Antibody Fv variants against an Actinomycetes carrier domain-containing protein

The starting design was an antibody Fv with no well-defined position on its target, a carrier domain-containing protein from Actinomycetes, or possibly one domain of it. All structures and binding outcomes described here were predicted by computation, and none came from an assay.

Target sequence: MSNSVTSASAASFADVVLALLVDKYEAPAETTSVDTDFESIGFDSLILVEVAVDLSRQYGVEVADDELQEAGTALGVAELLVAKGAAA

Starting design: VH: QLQLQESGPGLVKPSETLTLTCTVSGGSISDSFAAWVWIRQPPGKGLEWIGHIFASGNAFYNPSLKSRVTVSVDTSKNQFSLKLNSVAATDTALYYCARLRIQGGLSGLDIWGQGTLVTVSS VL: QSALTQPASVSGSPGQSITISCTGTSSDIGRYDSVSWYQQHPGKAPELMIYKVSNRPSGVSDRFSGSKSGNTASLTISGLQAEDEADYYCSSLDVSSPDVFGGGTKLTVL

The predicted pose of the binder on its target:
Amino acid sequence: MSNSVTSASAASFADVVLALLVDKYEAPAETTSVDTDFESIGFDSLILVEVAVDLSRQYGVEVADDELQEAGTALGVAELLVAKGAAA
Amino acid sequence: QLQLQESGPGLVKPSETLTLTCTVSGGSISDSFAAWVWIRQPPGKGLEWIGHIFASGNAFYNPSLKSRVTVSVDTSKNQFSLKLNSVAATDTALYYCARLRIQGGLSGLDIWGQGTLVTVSS
Amino acid sequence: QSALTQPASVSGSPGQSITISCTGTSSDIGRYDSVSWYQQHPGKAPELMIYKVSNRPSGVSDRFSGSKSGNTASLTISGLQAEDEADYYCSSLDVSSPDVFGGGTKLTVL
């Protein structure tokens, strides 16, 4: 499938993922950006399991907590969603 | 150790379709943290990103080429392909396939094929 | 995004340090830590030297370093050697367009 929207899709997802982490999972809004490592804000495996469930439901793709750990940041998660075929 | 190899014709006539295939060996194309990329370099000129594709089939294209280009993936063959329609002399270039790592944000093109020269000549 | 801007050429003597710039916009280099740098010797495929602004892949000399300030990324090569003579390209994520390359910089070692 060809798509006229390129890296802009990942950027759009990154903002949504960041908002989820800040609003629902209490990431510190003033120091968390799309490039912030999940480890640096104290996100443990239990938090990432819940985030994975939320993202899987929201975007209709299968995302696991170990994939979120490997993605490492909100931007990394956004790129993973694009890789899995999520629609904005 | 993962390797990429381009294959396809070295000579294509104007107005015809260029088709290239990149074979992935020593690893799987189905890596969730990779995109598979086509890049070209006209003789004596710089690098031009053509498009990329994920194993899911989700593909992205350089807007200047979008009307003529299709990138596809065949996970069962561990291959991805480039189709460029209606070629002209300006499409003469060295064509590379490459892997883009996307772990922890966009990382970079860490593995490249050796490149294949395609000449468009009447 | 339009092309990232690099100088057409830079030169230096063995042992010196040189810096190659890559200037983008607030929608790409200024927004994301996604800059990568590639070295290309004549007749060879490009090789990744720096990713995510300042990270070196395994096997790349610590003489190569990267940084950014505002909308400009920089590749610095210290202790310049003859084999560093090559073409260098930057690349970055852009919000509004596909990943792009800069126009390339020819490094000459005199």
């Amino acid at each position: 499938m060809s798509n006229s929207v390129t890296s802009a899709s990942a950027a759009s997802f990154a903002d949504v993922v960041l908002a989820l982490l800040v609003d629902k999972y209490e990431a510190p809004a003033e120091t968390t950006s799309v490039d912030t490592d999940f480890e640096s804000i104290g996100f443990d495996s239990l938090i990432l399991v819940e985030v994975a469930v939320d993202l899987s439901r929201q975007y209709g793709v299968e995302v696991a907590d170990d994939e979120l750990q490997e993605a490492g940041t909100a931007l990394g998660v956004a790129e993973l969603l694009v890789a899995k075929g999520a629609a904005a | 150790q993962l390797q990429l190899q381009e294959s396809g014709p070295g000579l294509v006539k104007p107005s015809e379709t260029l088709t290239l295939t990149c074979t992935v060996s020593g690893g799987s194309i189905s890596d969730s943290f990779a995109a598979w990329v086509w890049i070209r370099q006209p003789p004596g000129k710089g690098l031009e990103w053509i498009g990329h594709i994920f194993a899911s089939g989700n593909a992205f294209y350089n807007p200047s080429l979008k009307s003529r280009v299709t990138v596809s993936v065949d996970t069962s063959k561990n291959q991805f392909s480039l189709k460029l329609n209606s070629v002209a002399a300006t499409d003469t270039a060295l064509y590379y396939c490459a892997r883009l790592r996307i772990q922890g944000g966009l990382s970079g093109l860490d593995i490249w094929g050796q490149g294949t020269l395609v000449t468009v000549s009447s | 995004q339009s092309a990232l801007t690099q100088p057409a050429s830079v030169s230096g003597s063995p042992g010196q340090s040189i810096t190659i710039s890559c200037t983008g916009t607030s929608s790409d280099i200024g927004r994301y830590d996604s800059v990568s740098w590639y070295q290309q010797h004549p007749g060879k495929a490009p090789e990744l030297m720096i990713y995510k602004v300042s990270n070196r892949p395994s096997g790349v000399s610590d003489r190569f370093s990267g940084s950014k300030s505002g909308n400009t990324a920089s590749l610095t090569i210290s202790g310049l050697q003859a084999e560093d003579e090559a073409d260098y390209y930057c690349s970055s994520l852009d919000v509004s367009s596909p990943d792009v390359f800069g126009g390339g910089t020819k490094l000459t070692v005199l």

Residues are numbered sequentially along each chain, not by an antibody scheme. Binder residues are labelled heavy or light.

The first mutant combined heavy F54->M and heavy N58->Q in CDR-H2, and it ranked lower than the starting design. An aromatic ring became a flexible thioether, and an amide side chain grew longer. Neither design had a reliable placement, so contacts could not explain the loss.

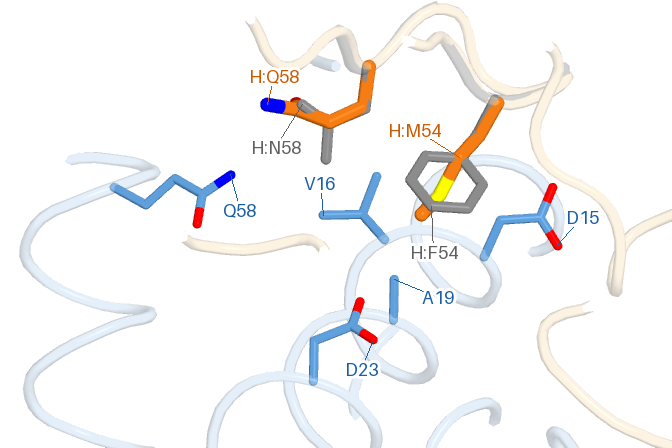
Heavy F54->M and N58->Q near target D15, V16, A19 and D23, with the old binder laid onto the new pose (old side chains gray, new ones orange, target residues blue). These views use one predicted model apiece and draw its polar contacts as dashes; the description keeps to bonds found in a majority of the models.

Pairing heavy S32->Y in CDR-H1 with heavy F54->M gave weaker predicted binding than the start. The Fv's position remained uncertain. Both mutants had removed the heavy F54 ring, which hinted at its value, but neither tested that change alone.

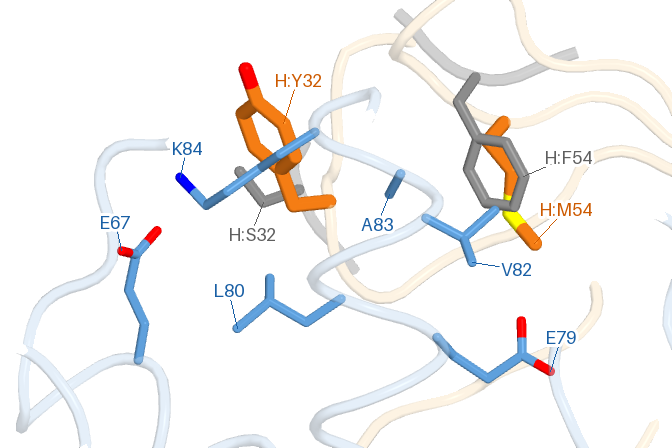
Heavy S32->Y and F54->M with target E67, E79, L80, V82 and A83.

Heavy F33->R, in CDR-H1, scored below the start. It exchanged an aromatic face for a flexible, positively charged side chain and produced no settled pose. Although the target is acidic, a positive charge here did not help.

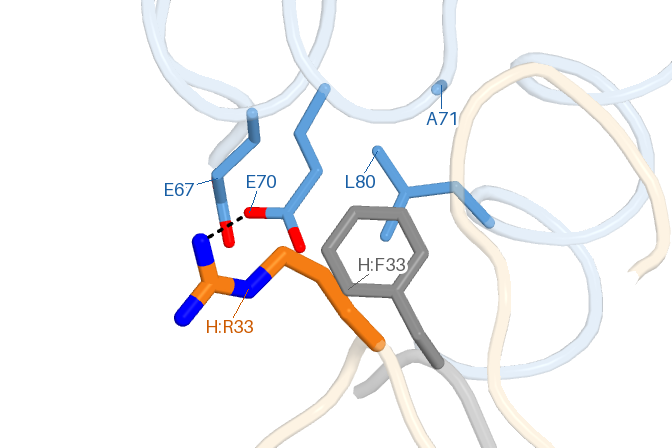
Heavy F33->R with target E67, E70, A71 and L80.

Heavy G105->I in CDR-H3, together with light P98->K in CDR-L3, brought a predicted loss against the start. Replacing glycine and proline may have altered the loop shapes, though there were no dependable contacts to support that inference.

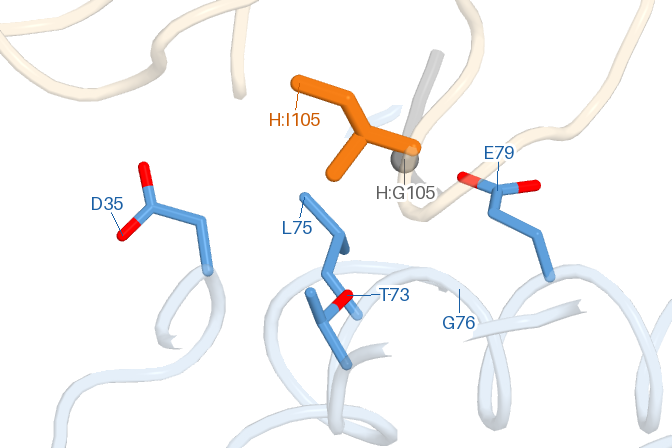
Heavy G105->I with target D35, T73, L75, G76 and E79.

Light V95->A, in CDR-L3, ranked higher than the start and became the running best. The Fv now took a defined position, in which light A95 just grazed target A11. So faint a contact did not explain the gain.

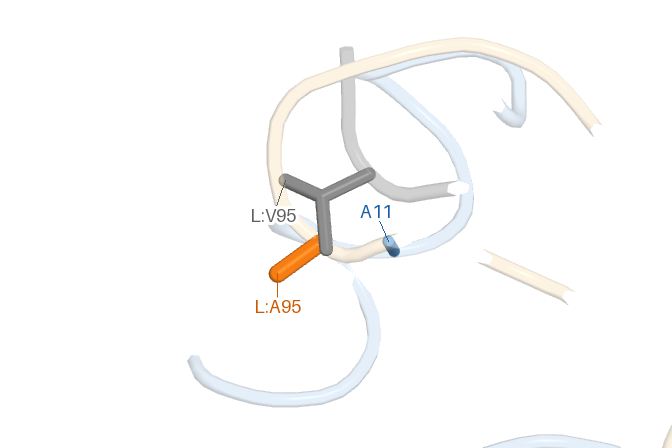
Light V95->A beside target A11.

Light A95->L and light S97->K, both in CDR-L3, scored below the new running best. Light A95 had only brushed target A11, and light S97 had made no lasting contact. With the larger side chains the placement became uncertain again, perhaps because the loop could not accommodate their bulk.

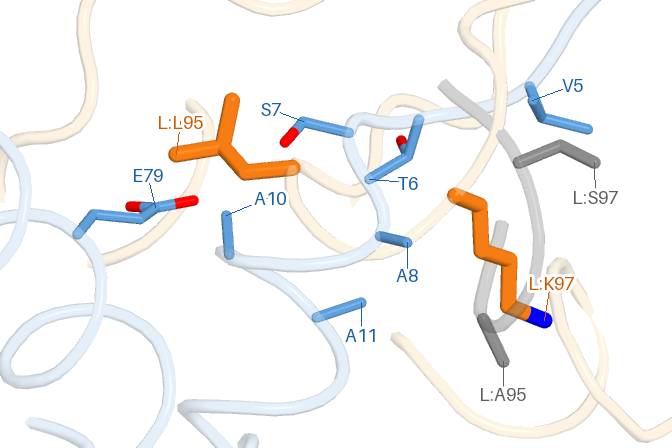
Light A95->L and S97->K, laid onto the earlier design's pose, with target V5 to A8, A10, A11 and E79.

Heavy F33->W in CDR-H1 and heavy Q103->G in CDR-H3 gave a predicted gain, and both were carried forward. Heavy F33 had rested against the target's helical residues E70, A71 and L80, and the broader tryptophan ring covered these and reached target E67. Heavy Q103 had touched and hydrogen-bonded to target E70, whereas glycine bonded through its backbone to target E79. The Fv shifted, moving the packing of heavy N58 from target V82 to G85. Heavy S56 lost its hydrogen bond to the target V82 backbone, and heavy F60 left target S9. The wider ring, a closer approach of the CDR-H3 backbone, or both may have been responsible.

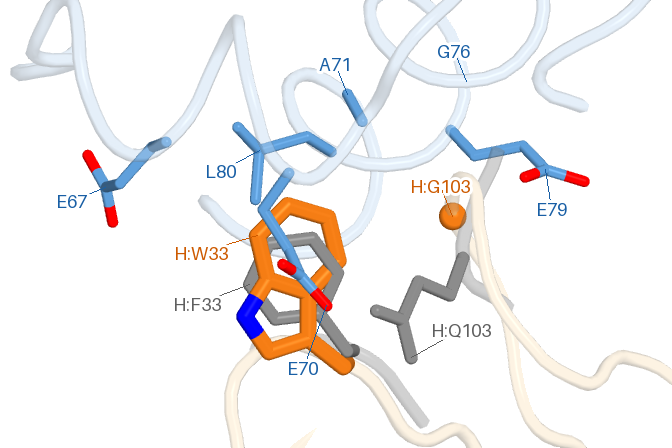
Heavy F33->W and Q103->G with target E67, E70, A71, E79 and L80.

With light D33->N in CDR-L1 and light A95->V in CDR-L3, predicted binding was much stronger, and this mutant became the running best. Light D33 had formed a backbone hydrogen bond to D35 in a target loop, at the price of bringing two negative charges together. Neutral asparagine kept the bond without the repulsion. The restored light V95 packed against target E79 and V82, whereas alanine had only skimmed target S9 and A11. Light S96 gained contact with target S9 and a hydrogen bond to the target A10 backbone, while heavy F60 lost its packing against target A8, as did light L93 against target L75.

Charge relief and fuller packing were both plausible causes and could not be separated. Alanine had outscored valine at light 95 in the starting design, so any benefit from valine probably depended on the rest of the interface.

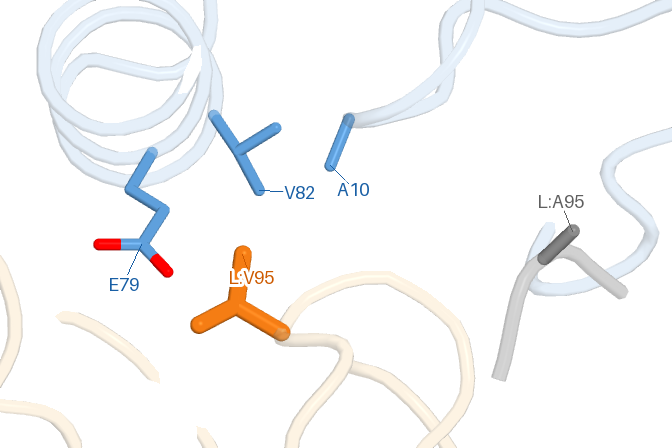
Light A95->V with target A10, E79 and V82, the old binder laid onto the new pose.

The mutant carrying heavy G103->Y in CDR-H3 and light L93->G in CDR-L3 ranked lower than the running best. Tyrosine lay against target E70, but the backbone hydrogen bond to target E79 was gone. Light G93 lost leucine's marginal contact with target E79, and light D94 came to rest on target A10. The new packing may not have repaid the lost bond, although removing leucine could also have loosened CDR-L3.

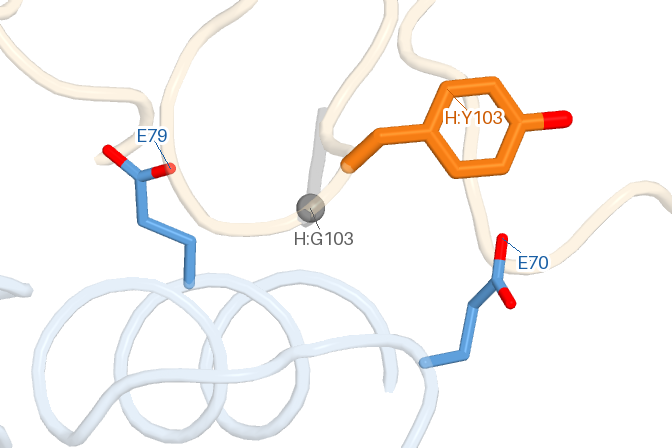
Heavy G103->Y with target E70 and E79.

Heavy N58->F in CDR-H2 with light D94->N in CDR-L3 caused a large predicted loss. Heavy N58 had hydrogen-bonded to the target V82 backbone and touched target G85, while light D94 had scarcely reached target A10. The mutant had no reliable pose. A phenyl ring cannot replace an amide's hydrogen bond, which made the heavy change the likelier cause, though it was not tested alone.

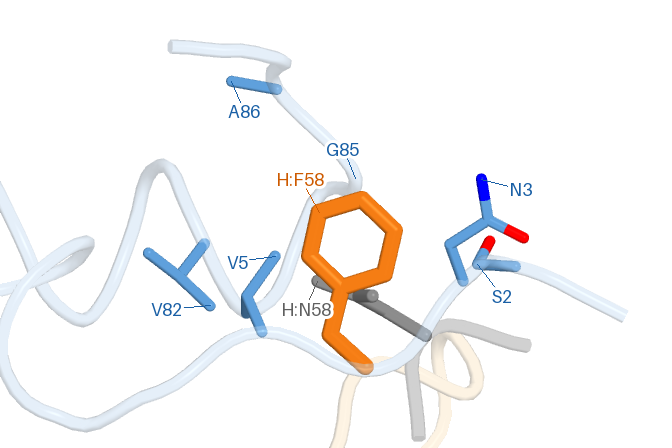
Heavy N58->F with target N3, V5, V82 and G85.

Heavy F60->E in CDR-H2 and light S96->G in CDR-L3 scored far below the running best. Heavy F60 had covered target V82, and light S96 had held target S9 and the A10 backbone. Afterwards the Fv could not be placed with confidence. Putting a carboxylate beside a nonpolar valine on an acidic target, or removing the serine hydroxyl, could each have been costly.

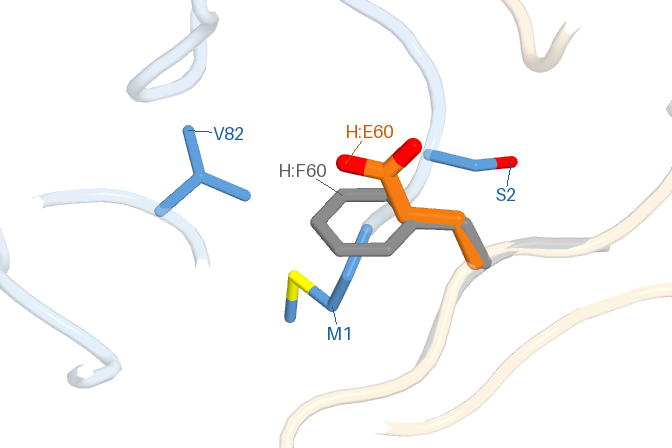
Heavy F60->E, laid onto the earlier design's pose, with target M1, S2 and V82.

After light R31->H alone, in CDR-L1, predicted binding was much weaker. Arginine had been in slight contact with target D15 and D35, and histidine grazed only D35. These contacts hardly accounted for so large an effect. Longer-range attraction to the aspartates may have mattered, since histidine is shorter and mostly uncharged.

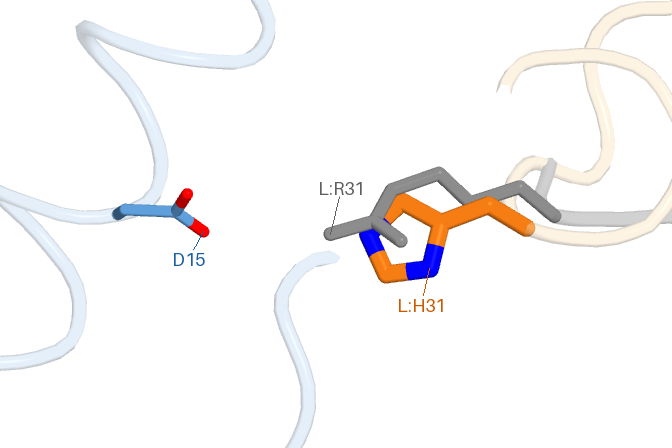
Light R31->H beside target D15.

Heavy G105->N, in CDR-H3, ranked far lower than the running best. Glycine had made no persistent target contact. Asparagine brushed target E70, and the backbone hydrogen bond from heavy G103 to target E79 disappeared. The loop probably needed glycine's small size or backbone freedom, a reading consistent with the earlier mutant containing heavy I105.

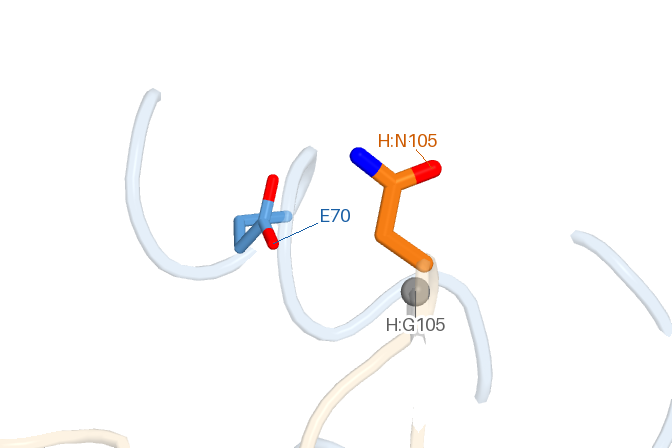
Heavy G105->N beside target E70.

Heavy W33->Q, in CDR-H1, produced a large predicted loss. Tryptophan had spread across target E67, E70, A71 and L80 and, in the running best, also hydrogen-bonded to E70. With glutamine the Fv had no clear placement. Glutamine can donate a hydrogen bond too, so the broad ring was probably what counted, as the earlier loss with arginine also suggested.

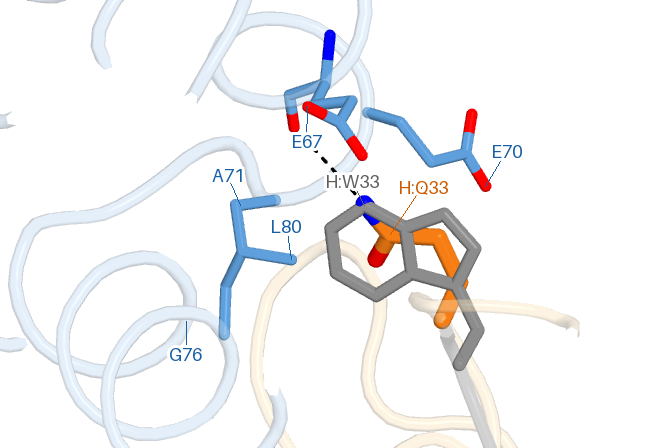
Heavy W33->Q with target E67, E70, A71, G76 and L80.

Combining heavy S56->Q in CDR-H2 with light S96->K in CDR-L3 left predicted binding far weaker. Heavy Q56 still lay against target K84 but lacked serine's hydrogen bond to the target A83 backbone. Light K96 stretched over target S7, A8, S9 and V82 but lacked the bond to the target A10 backbone. Light Y32 gained contact with target A11. The added packing apparently did not compensate for the short polar links, though neither change could be singled out.

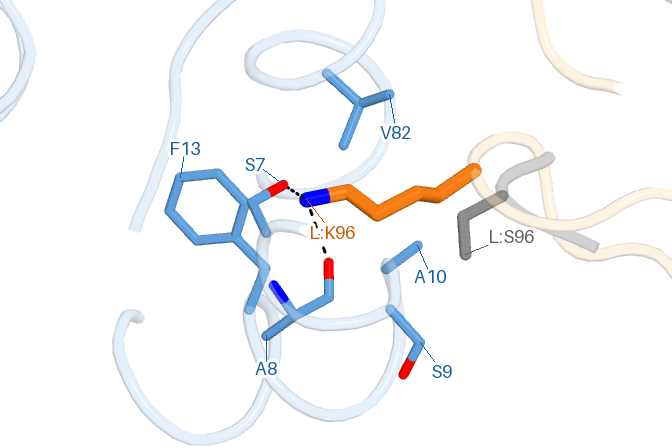
Light S96->K with target S7 to A10, F13 and V82.

Heavy L106->G in CDR-H3 and light N33->D in CDR-L1 scored below the running best. Heavy 106 made no consistent target contact in either form. Light D33 kept the backbone hydrogen bond to target D35 but again set like charges side by side. The Fv shifted, light V95 lost its packing against target E79 and V82, and light S96 left target S9. Repulsion fitted this result, although the leucine may also have supported CDR-H3.

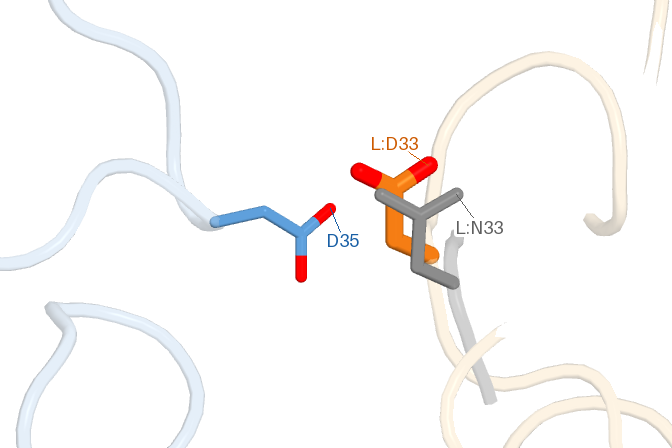
Light N33->D beside target D35.

The best design overall was the eighth mutant, which ranked far higher than the start and had a moderately confident predicted interface. It differed from the start by heavy F33->W, heavy Q103->G and light D33->N, light 95 having returned to valine.

Final design: VH: QLQLQESGPGLVKPSETLTLTCTVSGGSISDSWAAWVWIRQPPGKGLEWIGHIFASGNAFYNPSLKSRVTVSVDTSKNQFSLKLNSVAATDTALYYCARLRIGGGLSGLDIWGQGTLVTVSS VL: QSALTQPASVSGSPGQSITISCTGTSSDIGRYNSVSWYQQHPGKAPELMIYKVSNRPSGVSDRFSGSKSGNTASLTISGLQAEDEADYYCSSLDVSSPDVFGGGTKLTVL

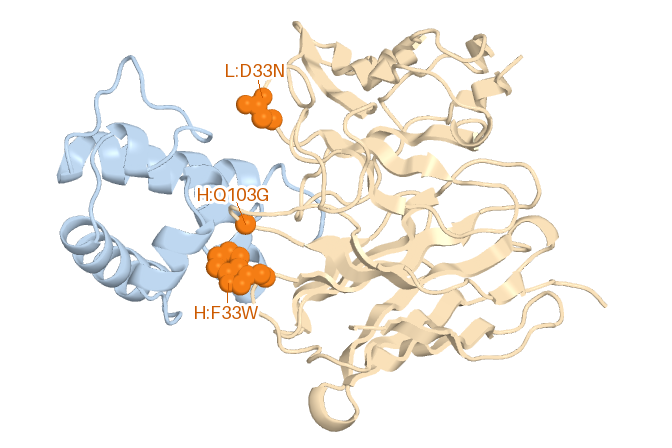
The final complex, with the target pale blue, the binder pale orange and the side chains that differ from the start as orange spheres.

The predictions favored a broad aromatic ring at heavy 33, with tryptophan lying over target E67, E70, A71 and L80. In CDR-H3 they favored glycines at heavy 103 to 105, the first two bonding through their backbones to target E79, E70 and A71. Nonpolar heavy F54, F60 and I102 and light V95 together covered target E79, V82 and A83, while light Y32 covered target V34 and L75. Short polar side chains at heavy S56, heavy N58 and light S96 suited the exposed target backbone at A83, V82 and A10. Near target D35, the preferred residues were a neutral amide at light 33 and arginine at light 31.

The predictions disfavored an acid facing target D35 or V82, a flexible polar replacement for the heavy 33 ring, added bulk in the glycine run, and large side chains in place of short hydrogen-bonding ones. The preferences for heavy W33, heavy G105 and light R31 had support from single changes, while the rest were inferred from paired changes or modelled contacts.